An aspartate sits on a helix of our target, a negative charge right beside a pair of greasy isoleucines. The protein is a VapC family toxin from a type II toxin-antitoxin system of an Acidimicrobiia bacterium, and facing it is a 75-residue helical minibinder. All structures and binding effects here are model predictions, so experiments might show something different.

Here is the target: MRFVILLDTHVLVWCATGDTTRMSSARMDQIDAAIIEGQAGVSAATFWELELLRRKPANKSLRLPPTANLRLRLLSDGLREIAPTGDLMVRAVQLEDEGFHKDPMDRMIVATALQGGFQLATADAQIIAWANHTGRLELFDVQKD

And here is the starting binder: DLEEEKERLWREFRKEAIEYLAENILELVKEKGLKDFDKDKVYDLLEKAANSPSNKELRKIYKELAKLYAEAEKA

Folding the sequences together gives this model.
């Protein structure tokens, strides 16, 4: 069965920078392979989030190349990009009915994973707790050895 | 083939990330006036990244720089 992993924004950044202080190196190797094989993707909203993060006052190690350049390089390397549809946006808001928190980015990313049947690679504690509680969302565990 | 493609996938981006992180460390050290901070280690890691092309080596260098950044931030 073919397997597709959807990356949240932070996991994408850790993979791109090689930051193994935040995630398992073995899991990073798996994601790298999945990208090359066309089996890993992000929501298009991830690039919006990256541009917002890049514009915040510099106080951390999150200085990245310009978002447009980063996006073109990632797509050329095999990363898939999934644009939200109107139906997806409606379903993202409806996650509230299942107790999901109100963050619009998290809602959009989770709705994308649910609609496409993707495993979500995330370290976000609220998303993980919701997935474990509801059993609705399959996770790709980025912290496991 | 697959191993060769994985080796190329992030190599150049990781070199850029190392350069950005090293620059951030040096700027932070200067802004905070950290006179005892080991800046030579940062320069050594930059030189190593320029001469060491494997992704595994670059990830190790990034990890060392991330530790140095945390050190400067705490200081």
């Amino acid at each position: 069965m073919r397997f597709v992993i959807l990356l949240d924004t932070h996991v994408l950044v850790w993979c791109a920078t090689g930051d193994t202080t935040r995630m398992s190196s073995a899991r990073m190797d798996q994601i790298d392979a999945a990208i090359i094989e066309g089996q890993a993707g992000v929501s298009a909203a991830t690039f919006w989030e990256l541009e917002l993060l890049r514009r915040k006052p510099a106080n951390k190690s999150l200085r990245l190349p310009p978002t447009a350049n980063l996006r073109l390089r990632l797509l050329s390397d095999g990363l898939r990009e999934i644009a939200p549809t109107g139906d997806l946006m409606v379903r993202a808001v409806q996650l509230e009915d299942e107790g999901f928190h109100k963050d619009p980015m998290d809602r959009m990313i989770v709705a994308t994973a649910l609609q496409g049947g993707f495993q979500l690679a995330t370290a976000d504690a609220q998303i993980i707790a919701w997935a474990n509680h509801t059993g609705r969302l399959e996770l790709f565990d980025v912290q496991k050895d | 083939d697959l191993e060769e493609e994985k080796e190329r996938l992030w190599r150049e981006f990781r070199k850029e990330a190392i350069e950005y992180l090293a620059e951030n460390i040096l700027e932070l050290v200067k802004e905070k006036g950290l006179k005892d901070f080991d800046k030579d280690k940062v320069y050594d890691l930059l030189e190593k990244a320029a001469n060491s092309p494997s992704n595994k080596e670059l990830r190790k260098i990034y990890k060392e720089l991330a530790k140095l950044y945390a050190e400067a931030e705490k200081a």

Every swap is made in the binder, on the best design so far, which we call the parent sequence.

We begin with Glu16 to Lys and Arg59 to Thr. Glu16, on the first helix, grazes target Pro65, while Arg59, on the third, lies against target Gly18 and Met28 and pairs with Asp29. Predicted binding is about unchanged, and the parent stays. Lys16 rests on Pro65, Thr59 keeps only Gly18, and the binder shifts from target Ile36 toward Arg73 and Ser76, so gains may offset losses.

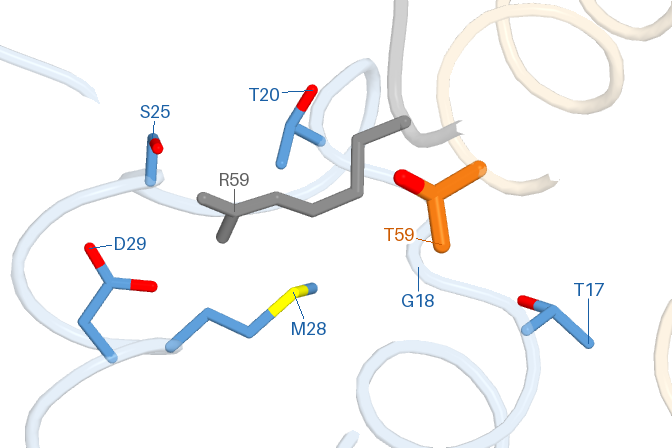
Arg59 to Thr near target Gly18, Met28 and Asp29, with the old side chain gray, the new one orange and target residues blue. The close-ups each come from a single predicted structure, whose polar contacts are dashed; the text follows the consensus of the predictions, so the two can differ.

The second step is Leu9 to Val, where the leucine touches target Asp32, Ile35, Ile36 and Asp77. By the model, this variant is about as likely to bind, and it is not kept. Valine only brushes Asp77, but binder Phe13 gains target Leu74, perhaps compensating.

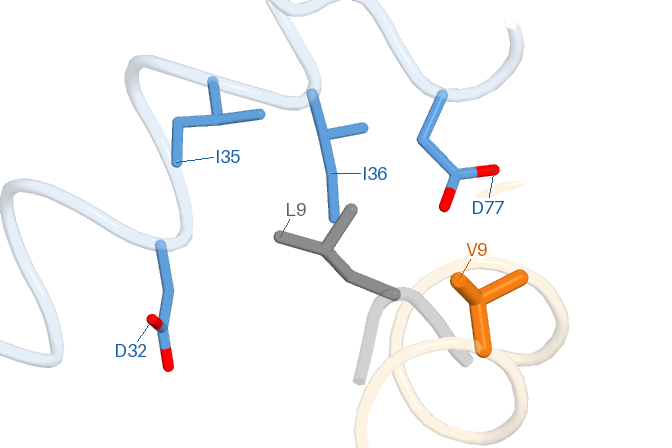
Leu9 to Val beside target Asp32, Ile35, Ile36 and Asp77.

Now take Trp10 to Lys with Tyr20 to Glu. The tryptophan nestles against target Cys15, Ala16, Ile35 and Leu74 and hydrogen-bonds to Asp32; the tyrosine leans on target Arg63 and Pro65. The pair is predicted to weaken binding greatly. No reliable placement emerges, plausibly because charged groups replace rings on partly nonpolar surfaces.

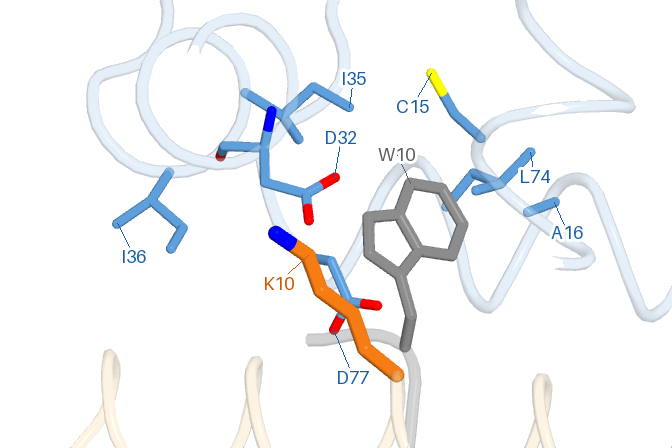
Trp10 to Lys, laid onto the earlier design's pose, near target Cys15, Asp32 and Leu74.

At those same contacts, we try Trp10 to Arg and Tyr20 to Phe. This is predicted to diminish binding, and again the placement is uncertain. Arginine may suit the hydrophobic patch poorly, though we cannot separate the swaps.

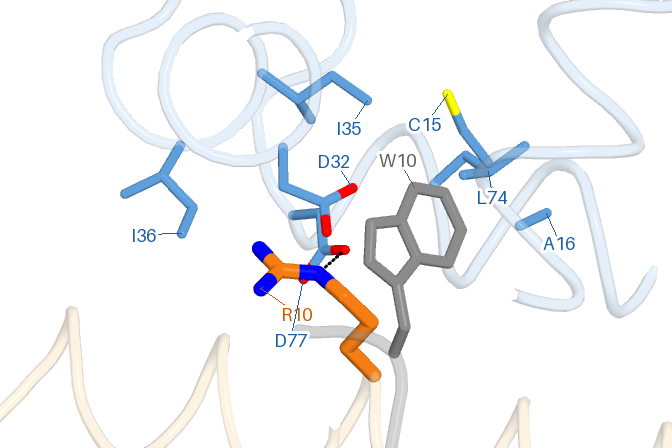
Trp10 to Arg near target Ala16, Asp32 and Ile35.

Next comes Tyr20 to Gln alone, replacing the ring beside target Arg63 and Pro65. The swap is predicted to boost binding greatly, giving a new parent sequence. Glutamine keeps Arg63 and releases Pro65, while binder Leu2 reaches target Glu37 and binder Trp10 reaches target Leu12. Perhaps the slimmer side chain lets the whole helix settle better.

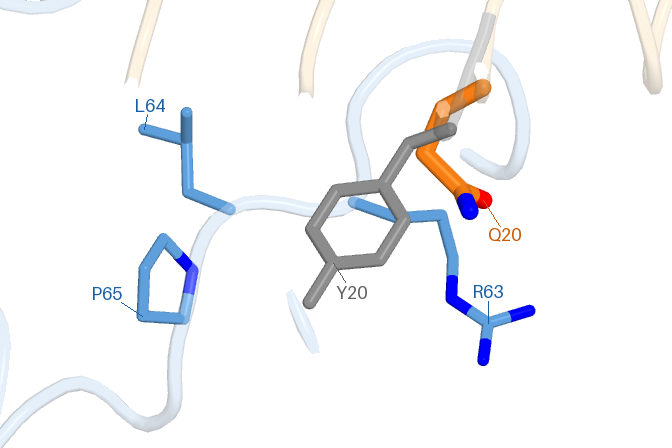
Tyr20 to Gln beside target Arg63 and Pro65.

On this parent we revisit Leu9 to Val, shortening the side chain that spans target Asp32, Ile35, Ile36 and Asp77. It is predicted to destabilize the complex severely. Valine retains only Ile36 and Asp77, and binder Leu2 loses target Glu37. Since the same swap was neutral earlier, the cost of lost packing seems to depend on the surrounding sequence.

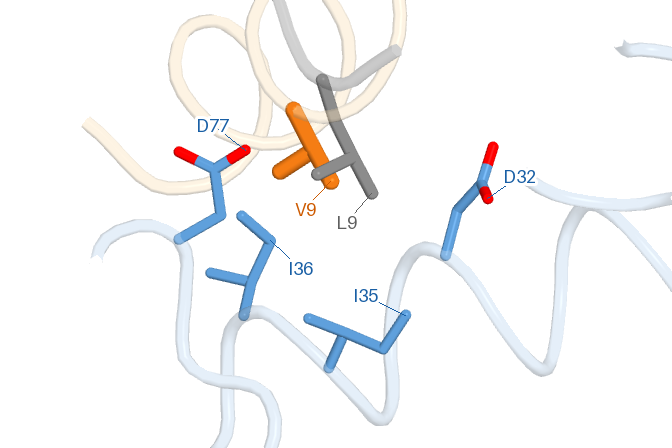
Leu9 to Val among target Asp32, Ile35, Ile36 and Asp77.

Step seven combines Arg14 to Gln and Leu21 to Gln. Arg14 forms a salt bridge with target Asp32, hydrogen-bonds to the Cys15 backbone and lies along Thr17 and Gly18; Leu21 has no steady partner. The variant is far less likely to bind, by the model, and has no dependable pose. Losing the arginine's charge and reach is a likely cause, but Leu21 may matter too.

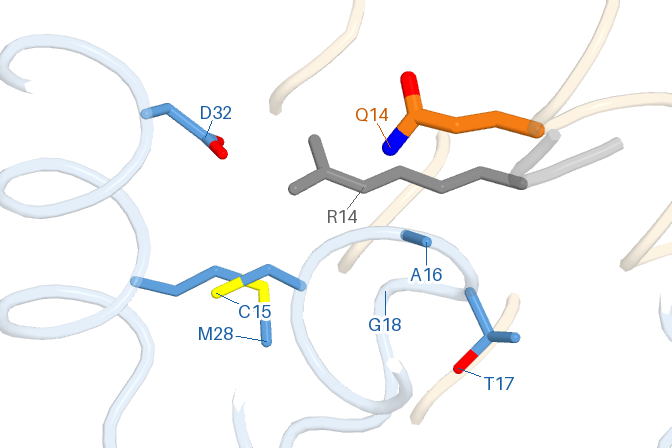
Arg14 to Gln near target Cys15, Thr17, Gly18 and Asp32.

Consider Leu2 to Asn with Gln20 to Asp. Leu2 covers target Ile36 and Glu37, and Gln20 meets target Arg63. Together they are predicted to weaken binding. Asn2 hydrogen-bonds to Glu37 but leaves Ile36, and Asp20 touches Arg63 without a salt bridge. New hydrogen bonds, here and elsewhere, may not repay the lost hydrophobic cover.

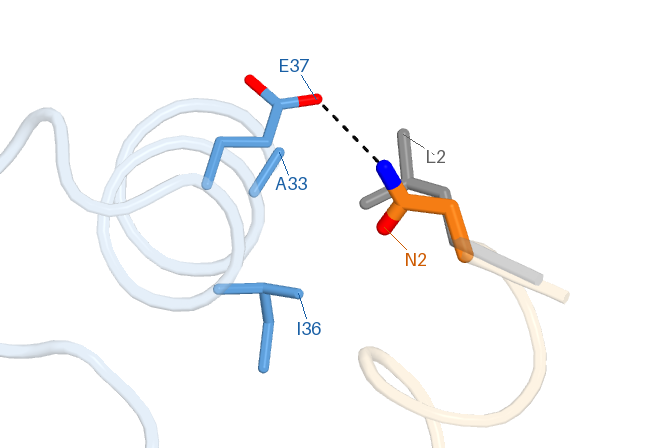
Leu2 to Asn beside target Ala33, Ile36 and Glu37.

What about Trp10 to Phe? In this parent, the tryptophan contacts target Leu12, Cys15, Ala16 and Leu74 and hydrogen-bonds to Asp32. Predicted binding holds about level, so the parent stands. Phenylalanine fits against Cys15, Ala16, Ile35 and Leu74, suggesting that a nonpolar ring can manage without the hydrogen bond.

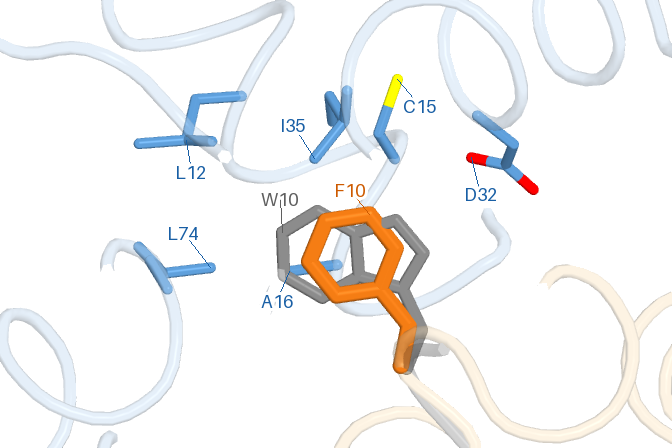
Trp10 to Phe among target Cys15, Ala16, Ile35 and Leu74.

Step ten pairs Lys6 to Tyr with Trp10 to Val. Lys6 bridges to target Asp29 and touches Ala33, a helical turn from the tryptophan in its patch. The model makes this design much less likely to bind and cannot place it reliably. Valine may underfill the patch while tyrosine forfeits a charge pair.

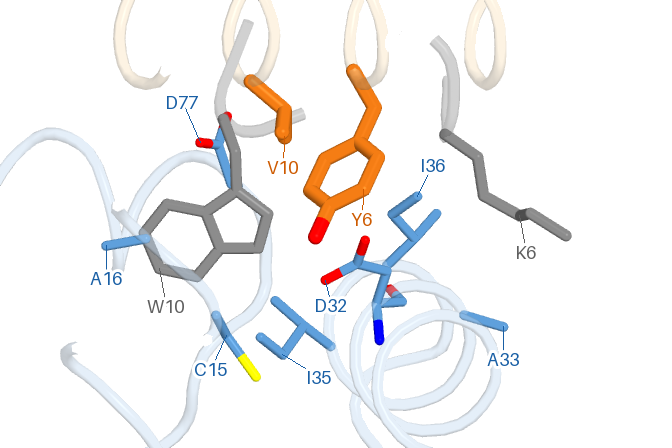
Trp10 to Val and Lys6 to Tyr, laid onto the earlier design's pose, near target Asp32, Ala33 and Ile35.

Then we have Trp10 to His, in that same patch, and Glu12 to Trp, at a position without steady target contact. These swaps are predicted to diminish binding sharply. There is no trustworthy pose to inspect; histidine may be too polar, or the added tryptophan may interfere.

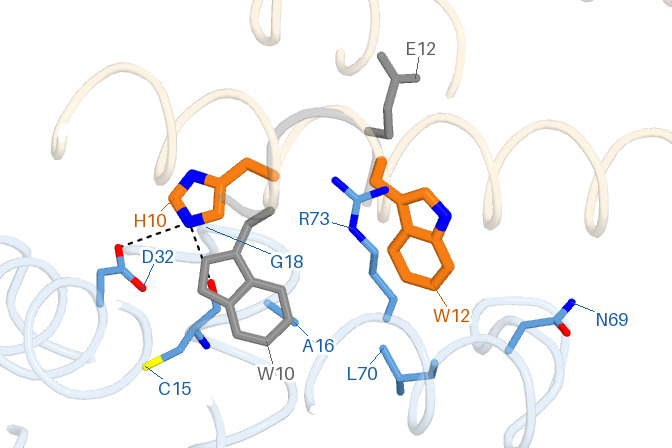
Trp10 to His and Glu12 to Trp near target Cys15, Asp32 and Arg73.

Now Leu9 to Phe accompanies Phe13 to Leu. Leu9 sits on target Asp32, Ile35, Ile36 and Asp77, and Phe13 on target Ala16, Pro65, Leu70 and Arg73. The exchange is predicted to destabilize the complex greatly, leaving its arrangement uncertain. Composition is unchanged, so where the bulk sits probably matters.

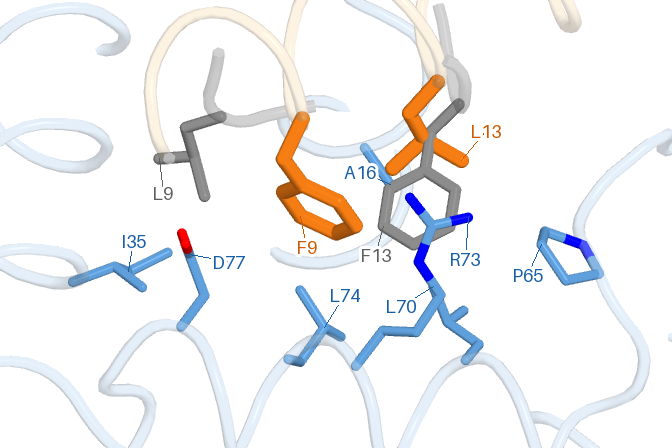
Phe13 to Leu and Leu9 to Phe near target Ile35, Pro65, Leu70 and Arg73.

Step thirteen joins Trp10 to Phe with Asn24 to Asp. The tryptophan occupies its usual patch, while Asn24 touches target Lys60 and hydrogen-bonds to its backbone. The combination is predicted to strengthen binding, and both swaps enter the parent sequence. Phe10 packs as before, Asp24 forms a salt bridge with target Arg63, and binder Leu21 joins that arginine. Because Phe10 alone was neutral, the new charge pair is the likelier source of the gain.

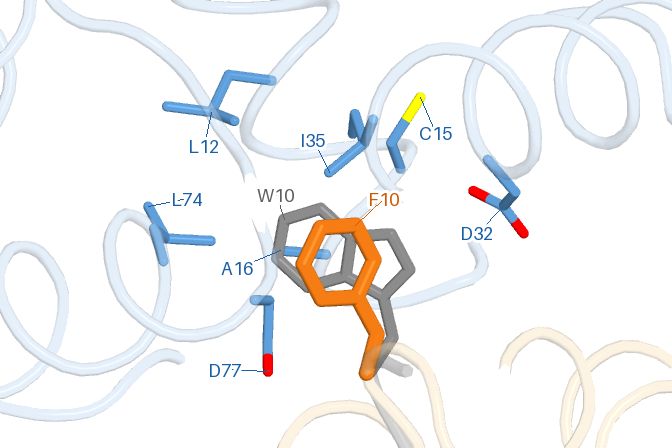
Trp10 to Phe near target Cys15, Ala16, Asp32 and Leu74.

From there we try Phe10 to Leu and Leu21 to Ala, trimming the ring on target Cys15, Ala16, Ile35 and Leu74, and the leucine on target Arg63. Binding becomes far less likely, by the model. No dependable pose results, and either smaller side chain could leave too little packing surface.

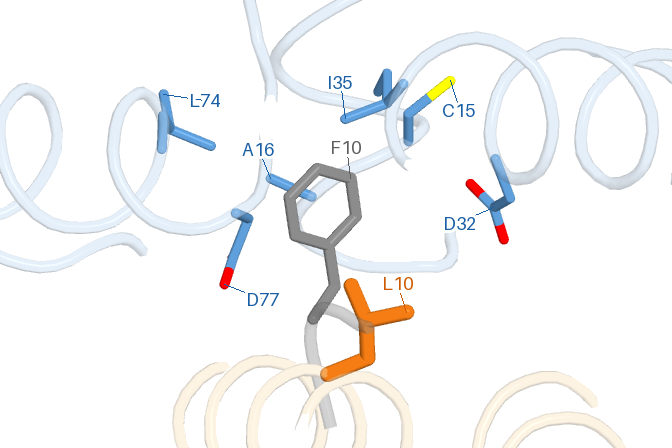
Phe10 to Leu, laid onto the earlier design's pose, near target Cys15, Ile35 and Leu74.

Next are Leu9 to Val and Glu12 to Pro. Leu9 now contacts target Asp32, Ile36 and Asp77, while Glu12 skims target Arg73. This pair is predicted to stabilize the complex, and both are carried forward. Val9 keeps Ile36 and Asp77, and Pro12 still only skims Arg73. Binder Lys6 gains a salt bridge to target Asp29, although binder Glu3 brings a like charge near it and Phe10 leaves target Cys15 and Ala16. Proline usually strains a helix and might reposition this one, but the contacts do not clearly explain the gain.

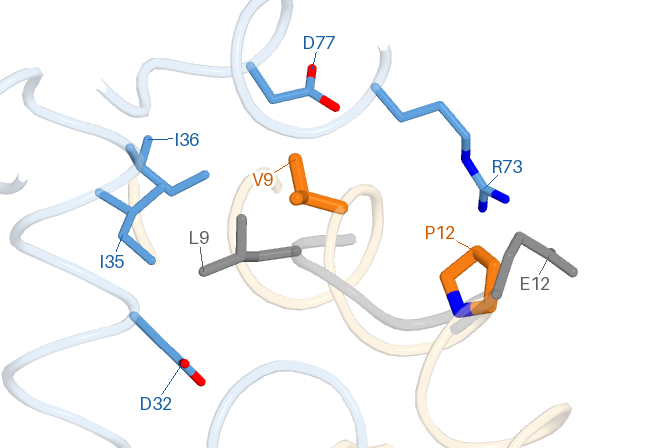
Leu9 to Val and Glu12 to Pro near target Ile36, Arg73 and Asp77.

Step sixteen is Glu5 to Asp, removing one methylene from a side chain resting on target Ile36. It is predicted to weaken binding greatly, so the parent stays. Asp5 still touches Ile36, but binder Arg8 loses its salt bridge to target Asp77 as other contacts rearrange. Aspartate's poorer fit to helices may contribute.

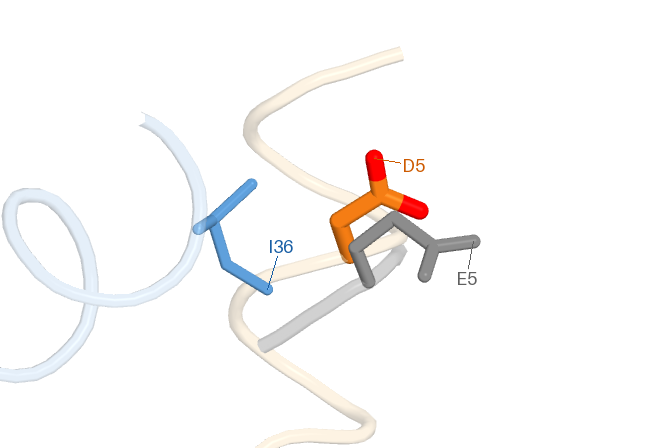
Glu5 to Asp beside target Ile36.

The best design therefore comes from step fifteen, carrying Leu9 to Val, Trp10 to Phe, Glu12 to Pro, Tyr20 to Gln and Asn24 to Asp. By the model, it is far more likely to bind than the start, and its predicted interface is confident.

Here is its sequence: DLEEEKERVFRPFRKEAIEQLAEDILELVKEKGLKDFDKDKVYDLLEKAANSPSNKELRKIYKELAKLYAEAEKA

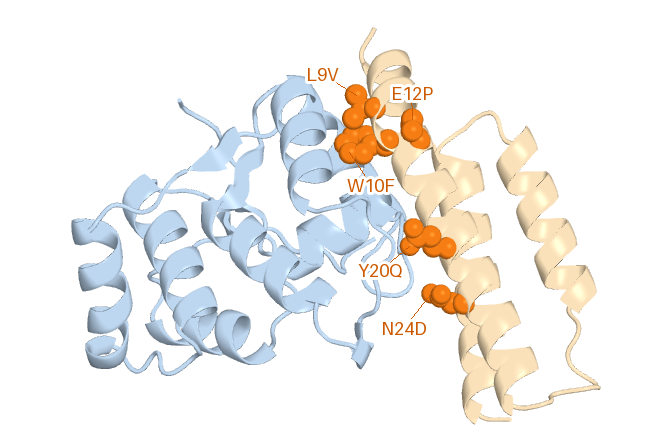
The final complex, with the target pale blue, the binder pale orange and side chains that differ from the start as orange spheres.

So what does this target want? The predictions favor a long binder helix with aromatic rings at positions 10 and 13, facing the target's hydrophobic surface around Ile35 and Leu74. They favor keeping binder Leu2 and Glu5 over target Ile36, and positive side chains opposite the target's aspartates: Lys6 at Asp29, Arg8 at Asp77 and Arg14 at Asp32, though none of these charges is tested alone. Around target Arg63, they favor glutamine at binder position 20, leucine at 21 and aspartate at 24.

They argue against aspartate at binder position 5 and, on the evidence of paired swaps, against smaller, polar or charged replacements for the ring at 10. Valine at 9 depends on its company, so judge it afresh in each parent sequence.